Q: The target is a four helix bundle protein from Pseudomonadota.

Target sequence: MQLVEAVYRATASFPSDERLGLMAQMRRAAVSVPSNIAEGAARRSTSDYLRHLSFARGSLAELSTQLEIARRLGFHDSAADAELLDRTYARLNALIRSHERRIREPDVSSESPIPDPQSHA

Starting minibinder: SSFSLSDVLLFIQAMIIFQLIRFNGGDDEEVKEMVEEFLEEAKEAKKEKPSISEELKELIDEMIKEAEGDEPEEDFLERFKEILEEN

Structure prediction before any mutation:
Amino acid sequence: MQLVEAVYRATASFPSDERLGLMAQMRRAAVSVPSNIAEGAARRSTSDYLRHLSFARGSLAELSTQLEIARRLGFHDSAADAELLDRTYARLNALIRSHERRIREPDVSSESPIPDPQSHA
Amino acid sequence: SSFSLSDVLLFIQAMIIFQLIRFNGGDDEEVKEMVEEFLEEAKEAKKEKPSISEELKELIDEMIKEAEGDEPEEDFLERFKEILEEN
């Protein structure tokens, strides 16, 4: 809740005609990133976790692009935010790589019996 | 209740660090480097709250200690959010 509010506040200075499209996309991405990280962690299945982290990474890349657009158009001028976003992306990649390196959690029925989203392995 | 975009990004980083401590351990060199960089970035982003780096470090040190004991972790995310919020 408060995270979405922060993105709304950061986008409030956008000109109104450009603000409608770009702001909506940024707000959607800002909600999606923490939601997918938290949801993946709650699942504890390694496959589900990595899938949610991949969704979070995609949303974060969208937010990065949208922030760059906003900065180049003069809607947002915080270089610090751009640097934080780059760091956040790098750290999310490190989390994903950490799980790809480690043993998965094949015992999914002991914690959270989740339907396998695919019959792939 | 007042969150900036930098607060959102810092909170996301805190979530990631929390997971990395849980899965890799606090002694992992990559994790230690991320924590140091995170604290420096938080200090720079939240200049109006000069204590923020110290408060976040204390919470992270507690998380590392409890990761050895398999303690519940959900309370930490709420505490990160509270530290990032304006006092």

A: Every structure and outcome here is predicted, not measured.

Q: The first variant changes the binder's F to W at position 11, I to T at 16 and F to L at 38. F11 touches target L3, I16 rests on target R91, L92 and L95, and F38 grazes R91. Does this weaken predicted binding?

A: Yes, it is predicted to bind far more weakly, with no reliable bound arrangement. Small, polar threonine may suit the target's leucines poorly, though the other mutations could also be responsible.

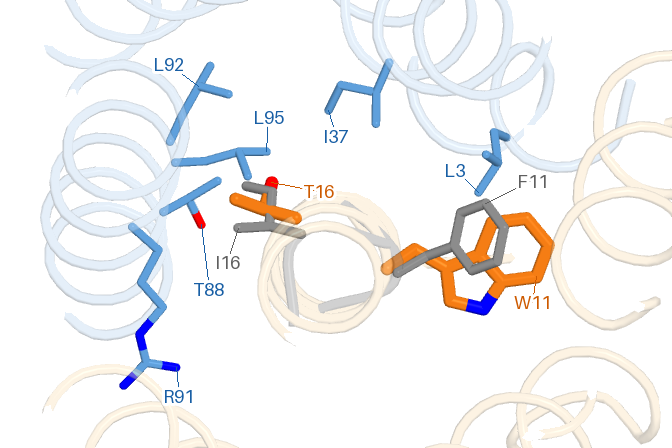
I to T at 16 and F to W at 11 near target L3, L92 and L95, with old side chains gray, new ones orange and target residues blue. Each close-up shows one of several predicted models, with close polar atoms joined by dashes; the text goes by what most predictions agree on, which may be fewer bonds.

Q: Binder L9 lies against target D81, L84 and L85, E30 brushes target A94, and E41 touches L84 and pairs with target R87 and R91. Is L to I at position 9, E to Q at 30 and E to K at 41 an improvement?

A: No, a large predicted regression. No dependable complex emerges. Lysine would face two arginines, so charge repulsion is a plausible contributor.

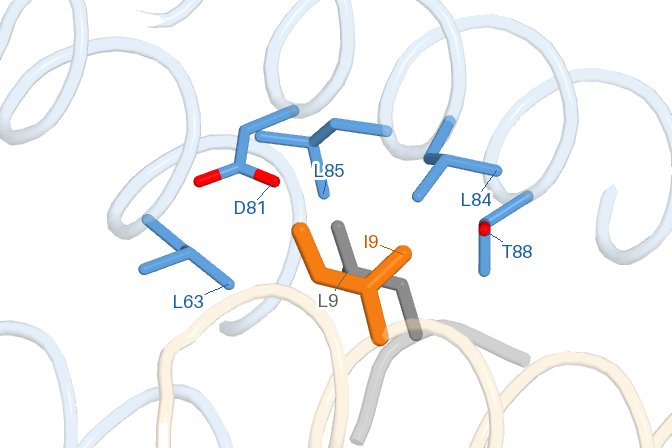
L to I at 9, near target D81, L84 and L85.

Q: Take M to L at position 15, F to L at 23 and K to E at 43. M15 touches target P34, I37 and A38, F23 meets target Y49, H99 and R102, and K43 has no lasting contact. Gain, loss or neutral?

A: A predicted gain, making this the running best. Binder L15 and L77 rest on target P34, and L23 on target S98, H99 and R102, although hydrogen bonds from binder Q19 to Y49 and N24 to R102 disappear. The leucines may fit better, but their effects cannot be separated.

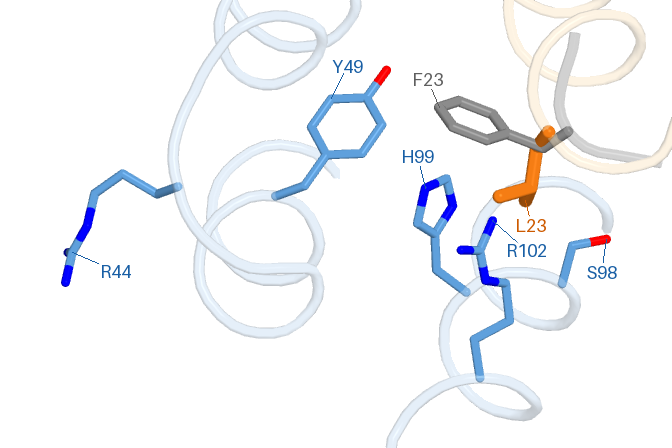
F to L at 23, near target Y49, S98, H99 and R102.

Q: What's the verdict on I to S at position 12 and E to Q at 41? I12 sits against target V33, P34 and T88, while E41 touches target L84 and pairs with R87.

A: Unfavorable: weaker predicted binding. Q41 keeps both neighbors without the salt bridge, and S12 hardly reaches its partners. Serine probably leaves a largely nonpolar patch underfilled.

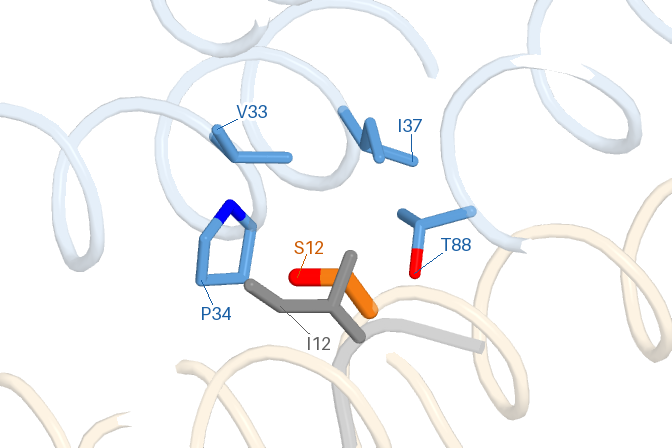
I to S at 12, near target V33, P34 and T88.

Q: Binder S6 skims target D81 and L84, and Q13 hydrogen-bonds to target T88, R91 and the L84 backbone. Is weaker binding predicted for S to D at position 6 and Q to L at 13?

A: Yes, much weaker binding is predicted, and the binder's placement becomes uncertain. Leucine's side chain cannot make those hydrogen bonds, and aspartate may repel D81.

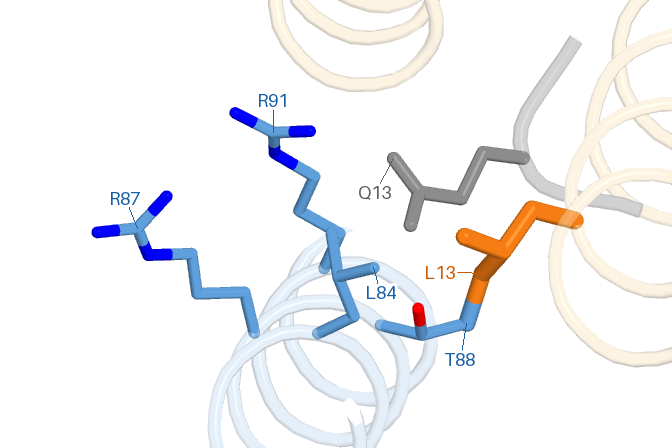
Q to L at 13, near target L84, T88 and R91.

Q: Next is L to V at position 9, I to A at 16 and E to D at 41. L9 touches target L84 and L85, I16 target I37, R91, L92 and L95, and E41 target L84 and R87. Is this modelled as a weaker binder?

A: Yes, far weaker in the prediction, with no convincing complex. All three side chains shorten, so they may no longer reach their partners.

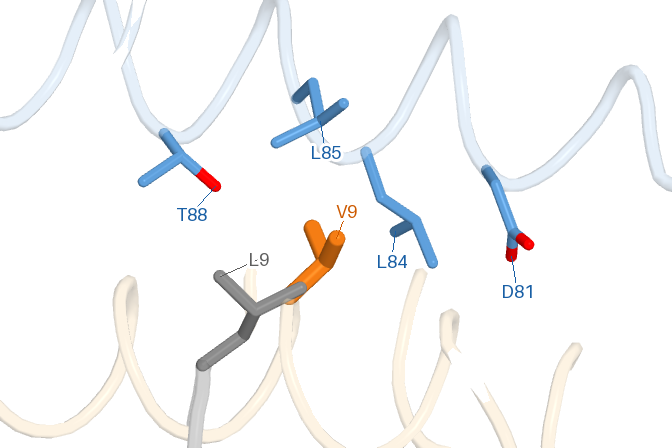
L to V at 9, near target L84 and L85.

Q: Does S to N at position 1, R to W at 22 and M to Q at 34 improve computed binding? S1 grazes target R9, R22 has no stable partner, and M34 leans on target R91.

A: No, predicted binding falls sharply. Q34 hydrogen-bonds to R91 and binder Q19 gains hydrogen bonds, while N1 and W22 hold no contact. Binder L23 loses target S98, and E41 loses target L84. These mixed changes do not explain so large a drop.

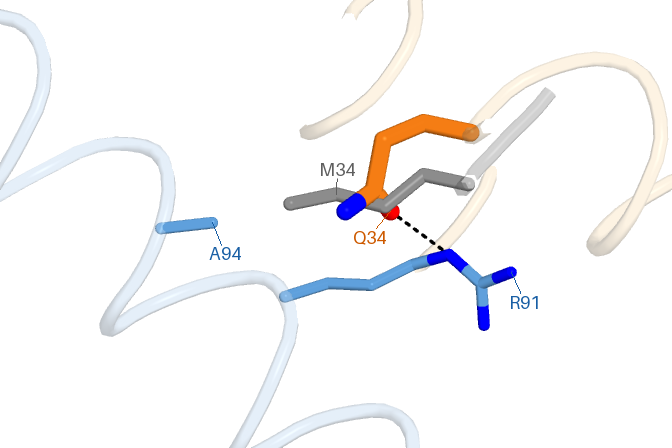
M to Q at 34, near target R91 and A94.

Q: Binder F11 rests on target P34, I16 fills the patch by target R91 and L95, and K81 brushes target S35. How would you label F to S at position 11, I to R at 16 and K to R at 81?

A: A large predicted loss, without a trustworthy binding position. Arginine would bring charge into a greasy patch beside R91, and serine would likely uncover P34.

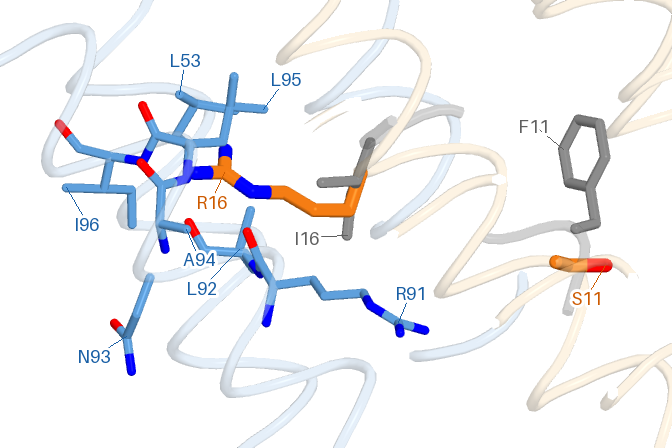
I to R at 16 and F to S at 11, overlaid on the earlier design's pose near target R91, L92 and L95.

Q: What's the verdict on F to Q at position 3, L to V at 15 and I to S at 83? F3 skims target A6 and R9, L15 touches target P34, and I83 has no steady contact.

A: Unfavorable: computed binding is weaker. V15 shifts to target I37, binder L77 also leaves P34, and neither Q3 nor S83 engages the target. Poorer coverage of the proline may be the cost.

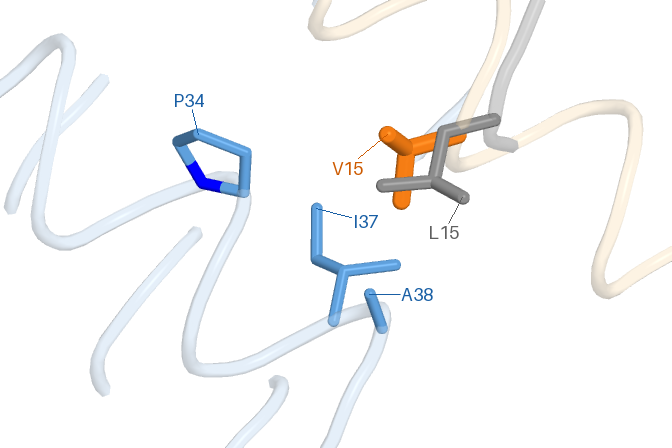
L to V at 15, near target P34, I37 and A38.

Q: Is the variant with Q to N at position 13 and E to Q at 41 predicted to bind less well than the running best? Q13 bonds to target T88, R91 and the L84 backbone, and E41 pairs with target R87.

A: No, far better binding is predicted, and this becomes the running best. N13 keeps the bonds to T88 and R91, and Q41 also bonds to R91. Binder L10 now touches L84, F38 meets R91, and K49 pairs with target D81. The shorter amide may let the helices settle closer, though neither mutation is tested alone.

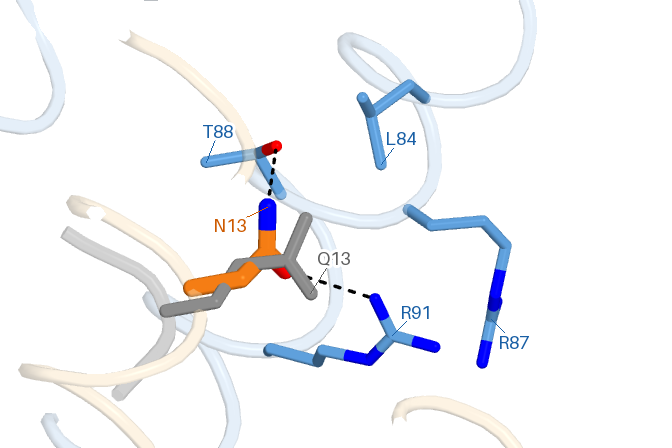
Q to N at 13, near target T88 and R91.

Q: Binder L20 rests on target L95, and L77 on target P34, A38 and E39. Does L to K at position 20 with L to Y at 77 weaken predicted binding?

A: Yes, greatly, as modelled. K20 keeps L95 and bonds to target S98, but binder N24 loses its own bond there. Y77 retains only A38, suggesting that the larger ring fits poorly.

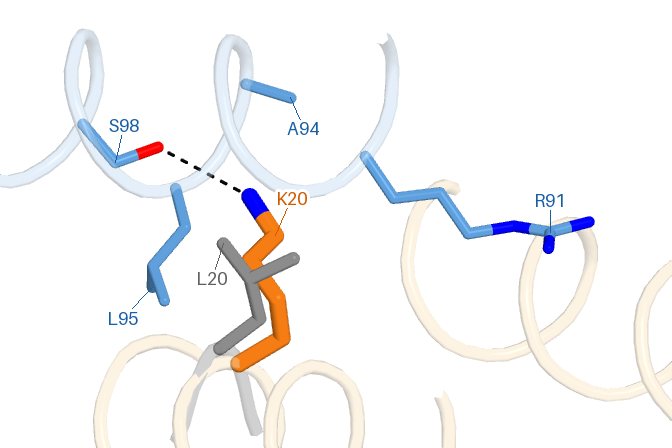
L to K at 20, near target L95 and S98.

Q: Is S to V at position 6, L to Y at 9 and Q to I at 19 an improvement? S6 hydrogen-bonds to target D81, L9 touches target L84, L85 and T88, and Q19 touches target L95 and bonds to the target's I37 backbone.

A: No, a steep predicted regression. Y9 reaches target L63 and D81 but leaves T88, V6 only grazes D81, and I19 keeps just L95. Losing the hydrogen bonds probably hurts.

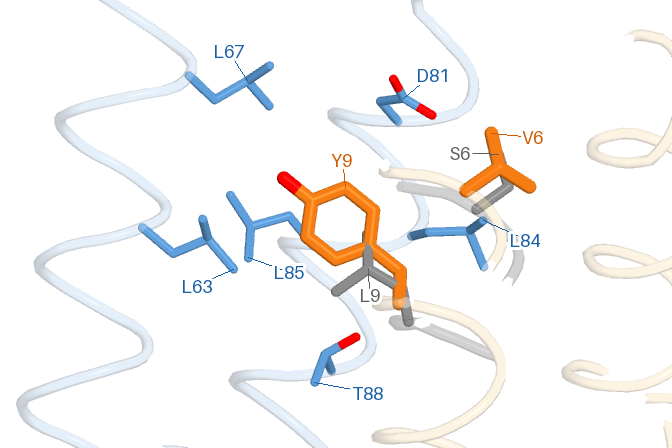
L to Y at 9 and S to V at 6, near target L63, D81 and L84.

Q: Binder N13 bonds to target T88 and R91, and L23 touches target S98, H99 and R102. Is reverting N to Q at position 13 and L to F at 23 a gain, a loss or neutral?

A: A heavy predicted loss. F23 keeps the same partners and Q13 regains the target's L84 backbone, yet binder L10, F38 and E73 lose contacts. The larger side chains may hold the surfaces apart.

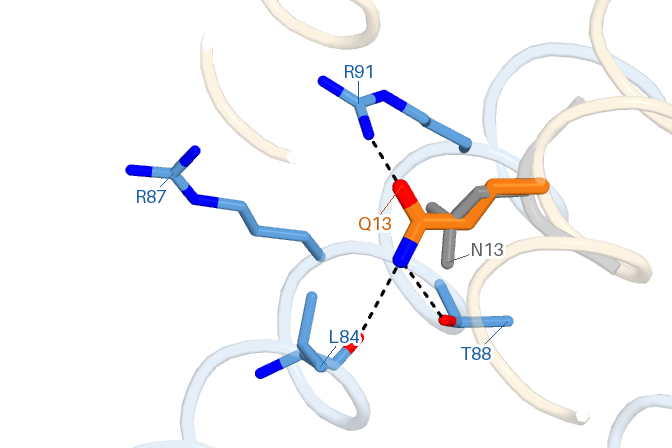
N to Q at 13, near target L84, T88 and R91.

Q: What's the verdict on N to Y at position 13 and E to H at 37? N13 bonds to target T88 and R91, and E37 forms salt bridges with target R87 and R91.

A: Very unfavorable in the prediction, which finds no credible complex. Tyrosine may be too bulky here, and mostly neutral histidine cannot replace the negative charge.

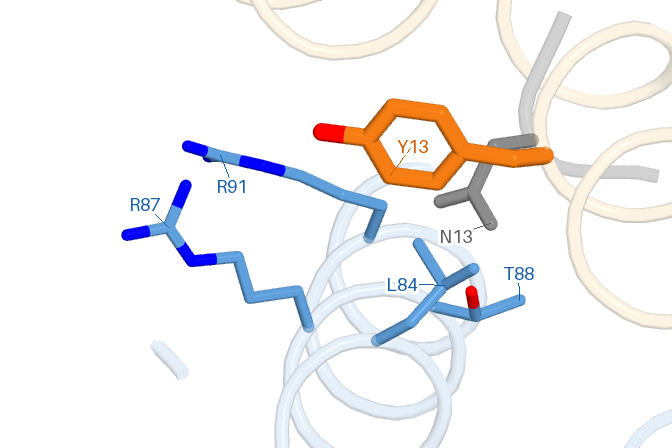
N to Y at 13, near target T88 and R91.

Q: Is weaker binding predicted for N to D at position 13 and L to K at 20? Again, N13 bonds to target T88 and R91, and L20 covers target L95.

A: Yes, much weaker binding is expected. D13 keeps T88 and forms a salt bridge with R91, but binder L10, F38 and N24 lose contacts. K20 bonds to target S98 while sitting near target R101, where repulsion is possible. Both variants carrying K20 fare badly, so aspartate's share is unclear.

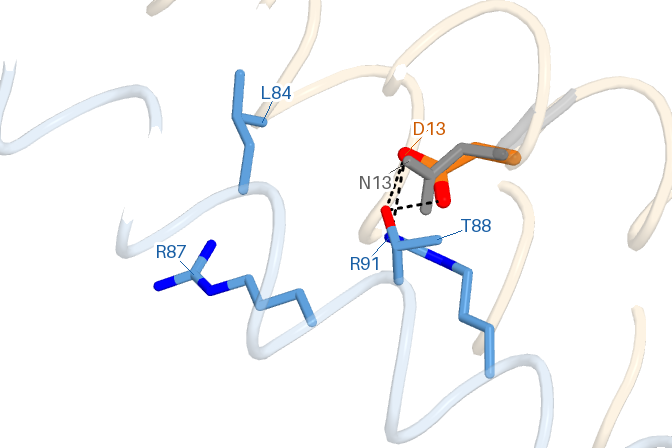
N to D at 13, near target T88 and R91.

Q: Binder E37 pairs with target R87 and R91, while binder E85 has no lasting contact. Is E to L at position 37 with E to K at 85 expected to make a weaker binder?

A: Yes, it is predicted to be weaker. L37 scarcely meets the arginines, binder M34 leaves R91, and K85 stays unengaged. The missing salt bridges are the likeliest cause.

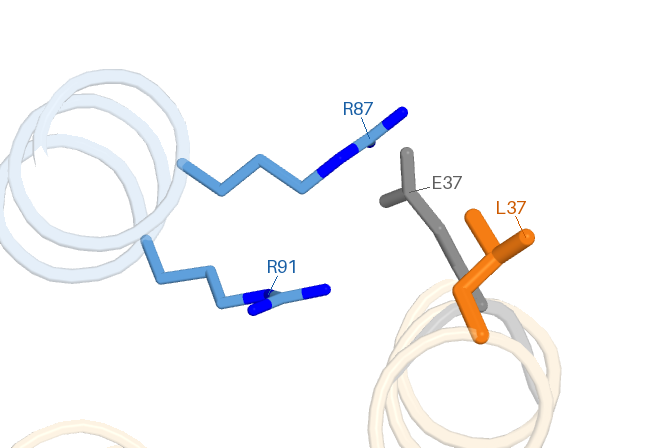
E to L at 37, near target R87 and R91.

Q: Does F to L at position 3, F to L at 11 and I to V at 16 improve things? F3 has no steady partner, F11 touches target P34, and I16 touches target I37, R91, L92 and L95.

A: No, modelled binding regresses. Neither new leucine holds a contact, and V16 keeps only R91 and L95. Binder F80 and L84 reach P34 and binder I17 reaches R91, apparently without making up for the lost packing.

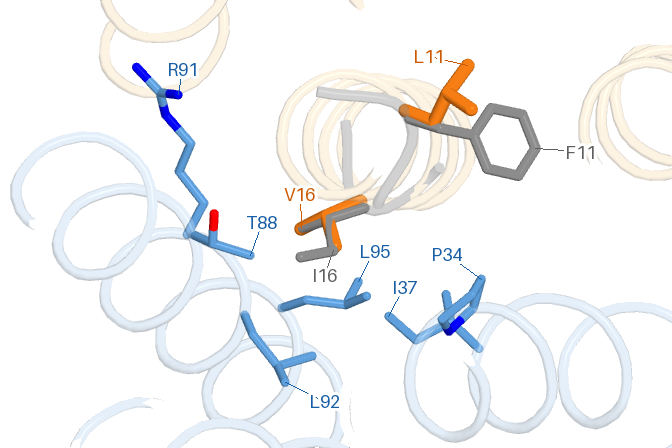
I to V at 16 and F to L at 11, near target P34, I37 and L92.

Q: Binder F3 lacks a stable contact, and E48 brushes target A80. How would you label F to I at position 3 and E to F at 48?

A: A predicted loss. Neither new residue engages the target, but neighboring binder K49 loses its salt bridge to target D81, which may account for it.

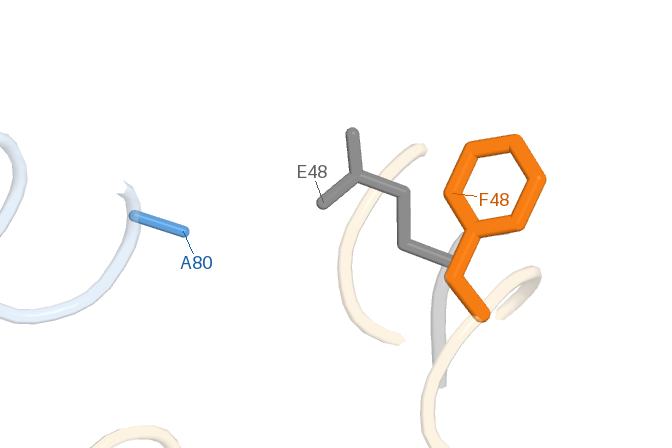
E to F at 48, near target A80.

Q: Which design comes out best?

A: The one carrying Q to N at position 13, M to L at 15, F to L at 23, E to Q at 41 and K to E at 43. It is predicted to bind far better than the start, with a confidently modelled interface.

Final sequence: SSFSLSDVLLFINALIIFQLIRLNGGDDEEVKEMVEEFLEQAEEAKKEKPSISEELKELIDEMIKEAEGDEPEEDFLERFKEILEEN

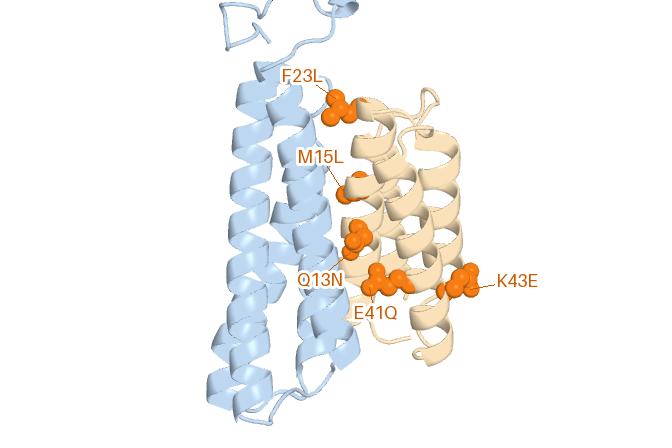
The final complex, with the target pale blue, the binder pale orange and side chains that differ from the start as orange spheres.

Q: What does this target want from a binder?

A: The predictions favor a nonpolar face on the binder's first helix: L9 against target L84 and L85, F11, I12 and L15 around target P34, I16 and L20 on target L95, and L23 by target H99. Binder L77 helps cover P34. Around target R87, T88 and R91, they favor polar partners: a short amide at binder position 13, an acid at 37 and glutamine at 41. Binder S6 and K49 engage target D81.

They disfavor smaller or polar residues at 12 and 16, bulky or nonpolar ones at 13, and lysine at 20 or 41, near the target's arginines. Because every variant combines mutations, each single-position preference remains an inference.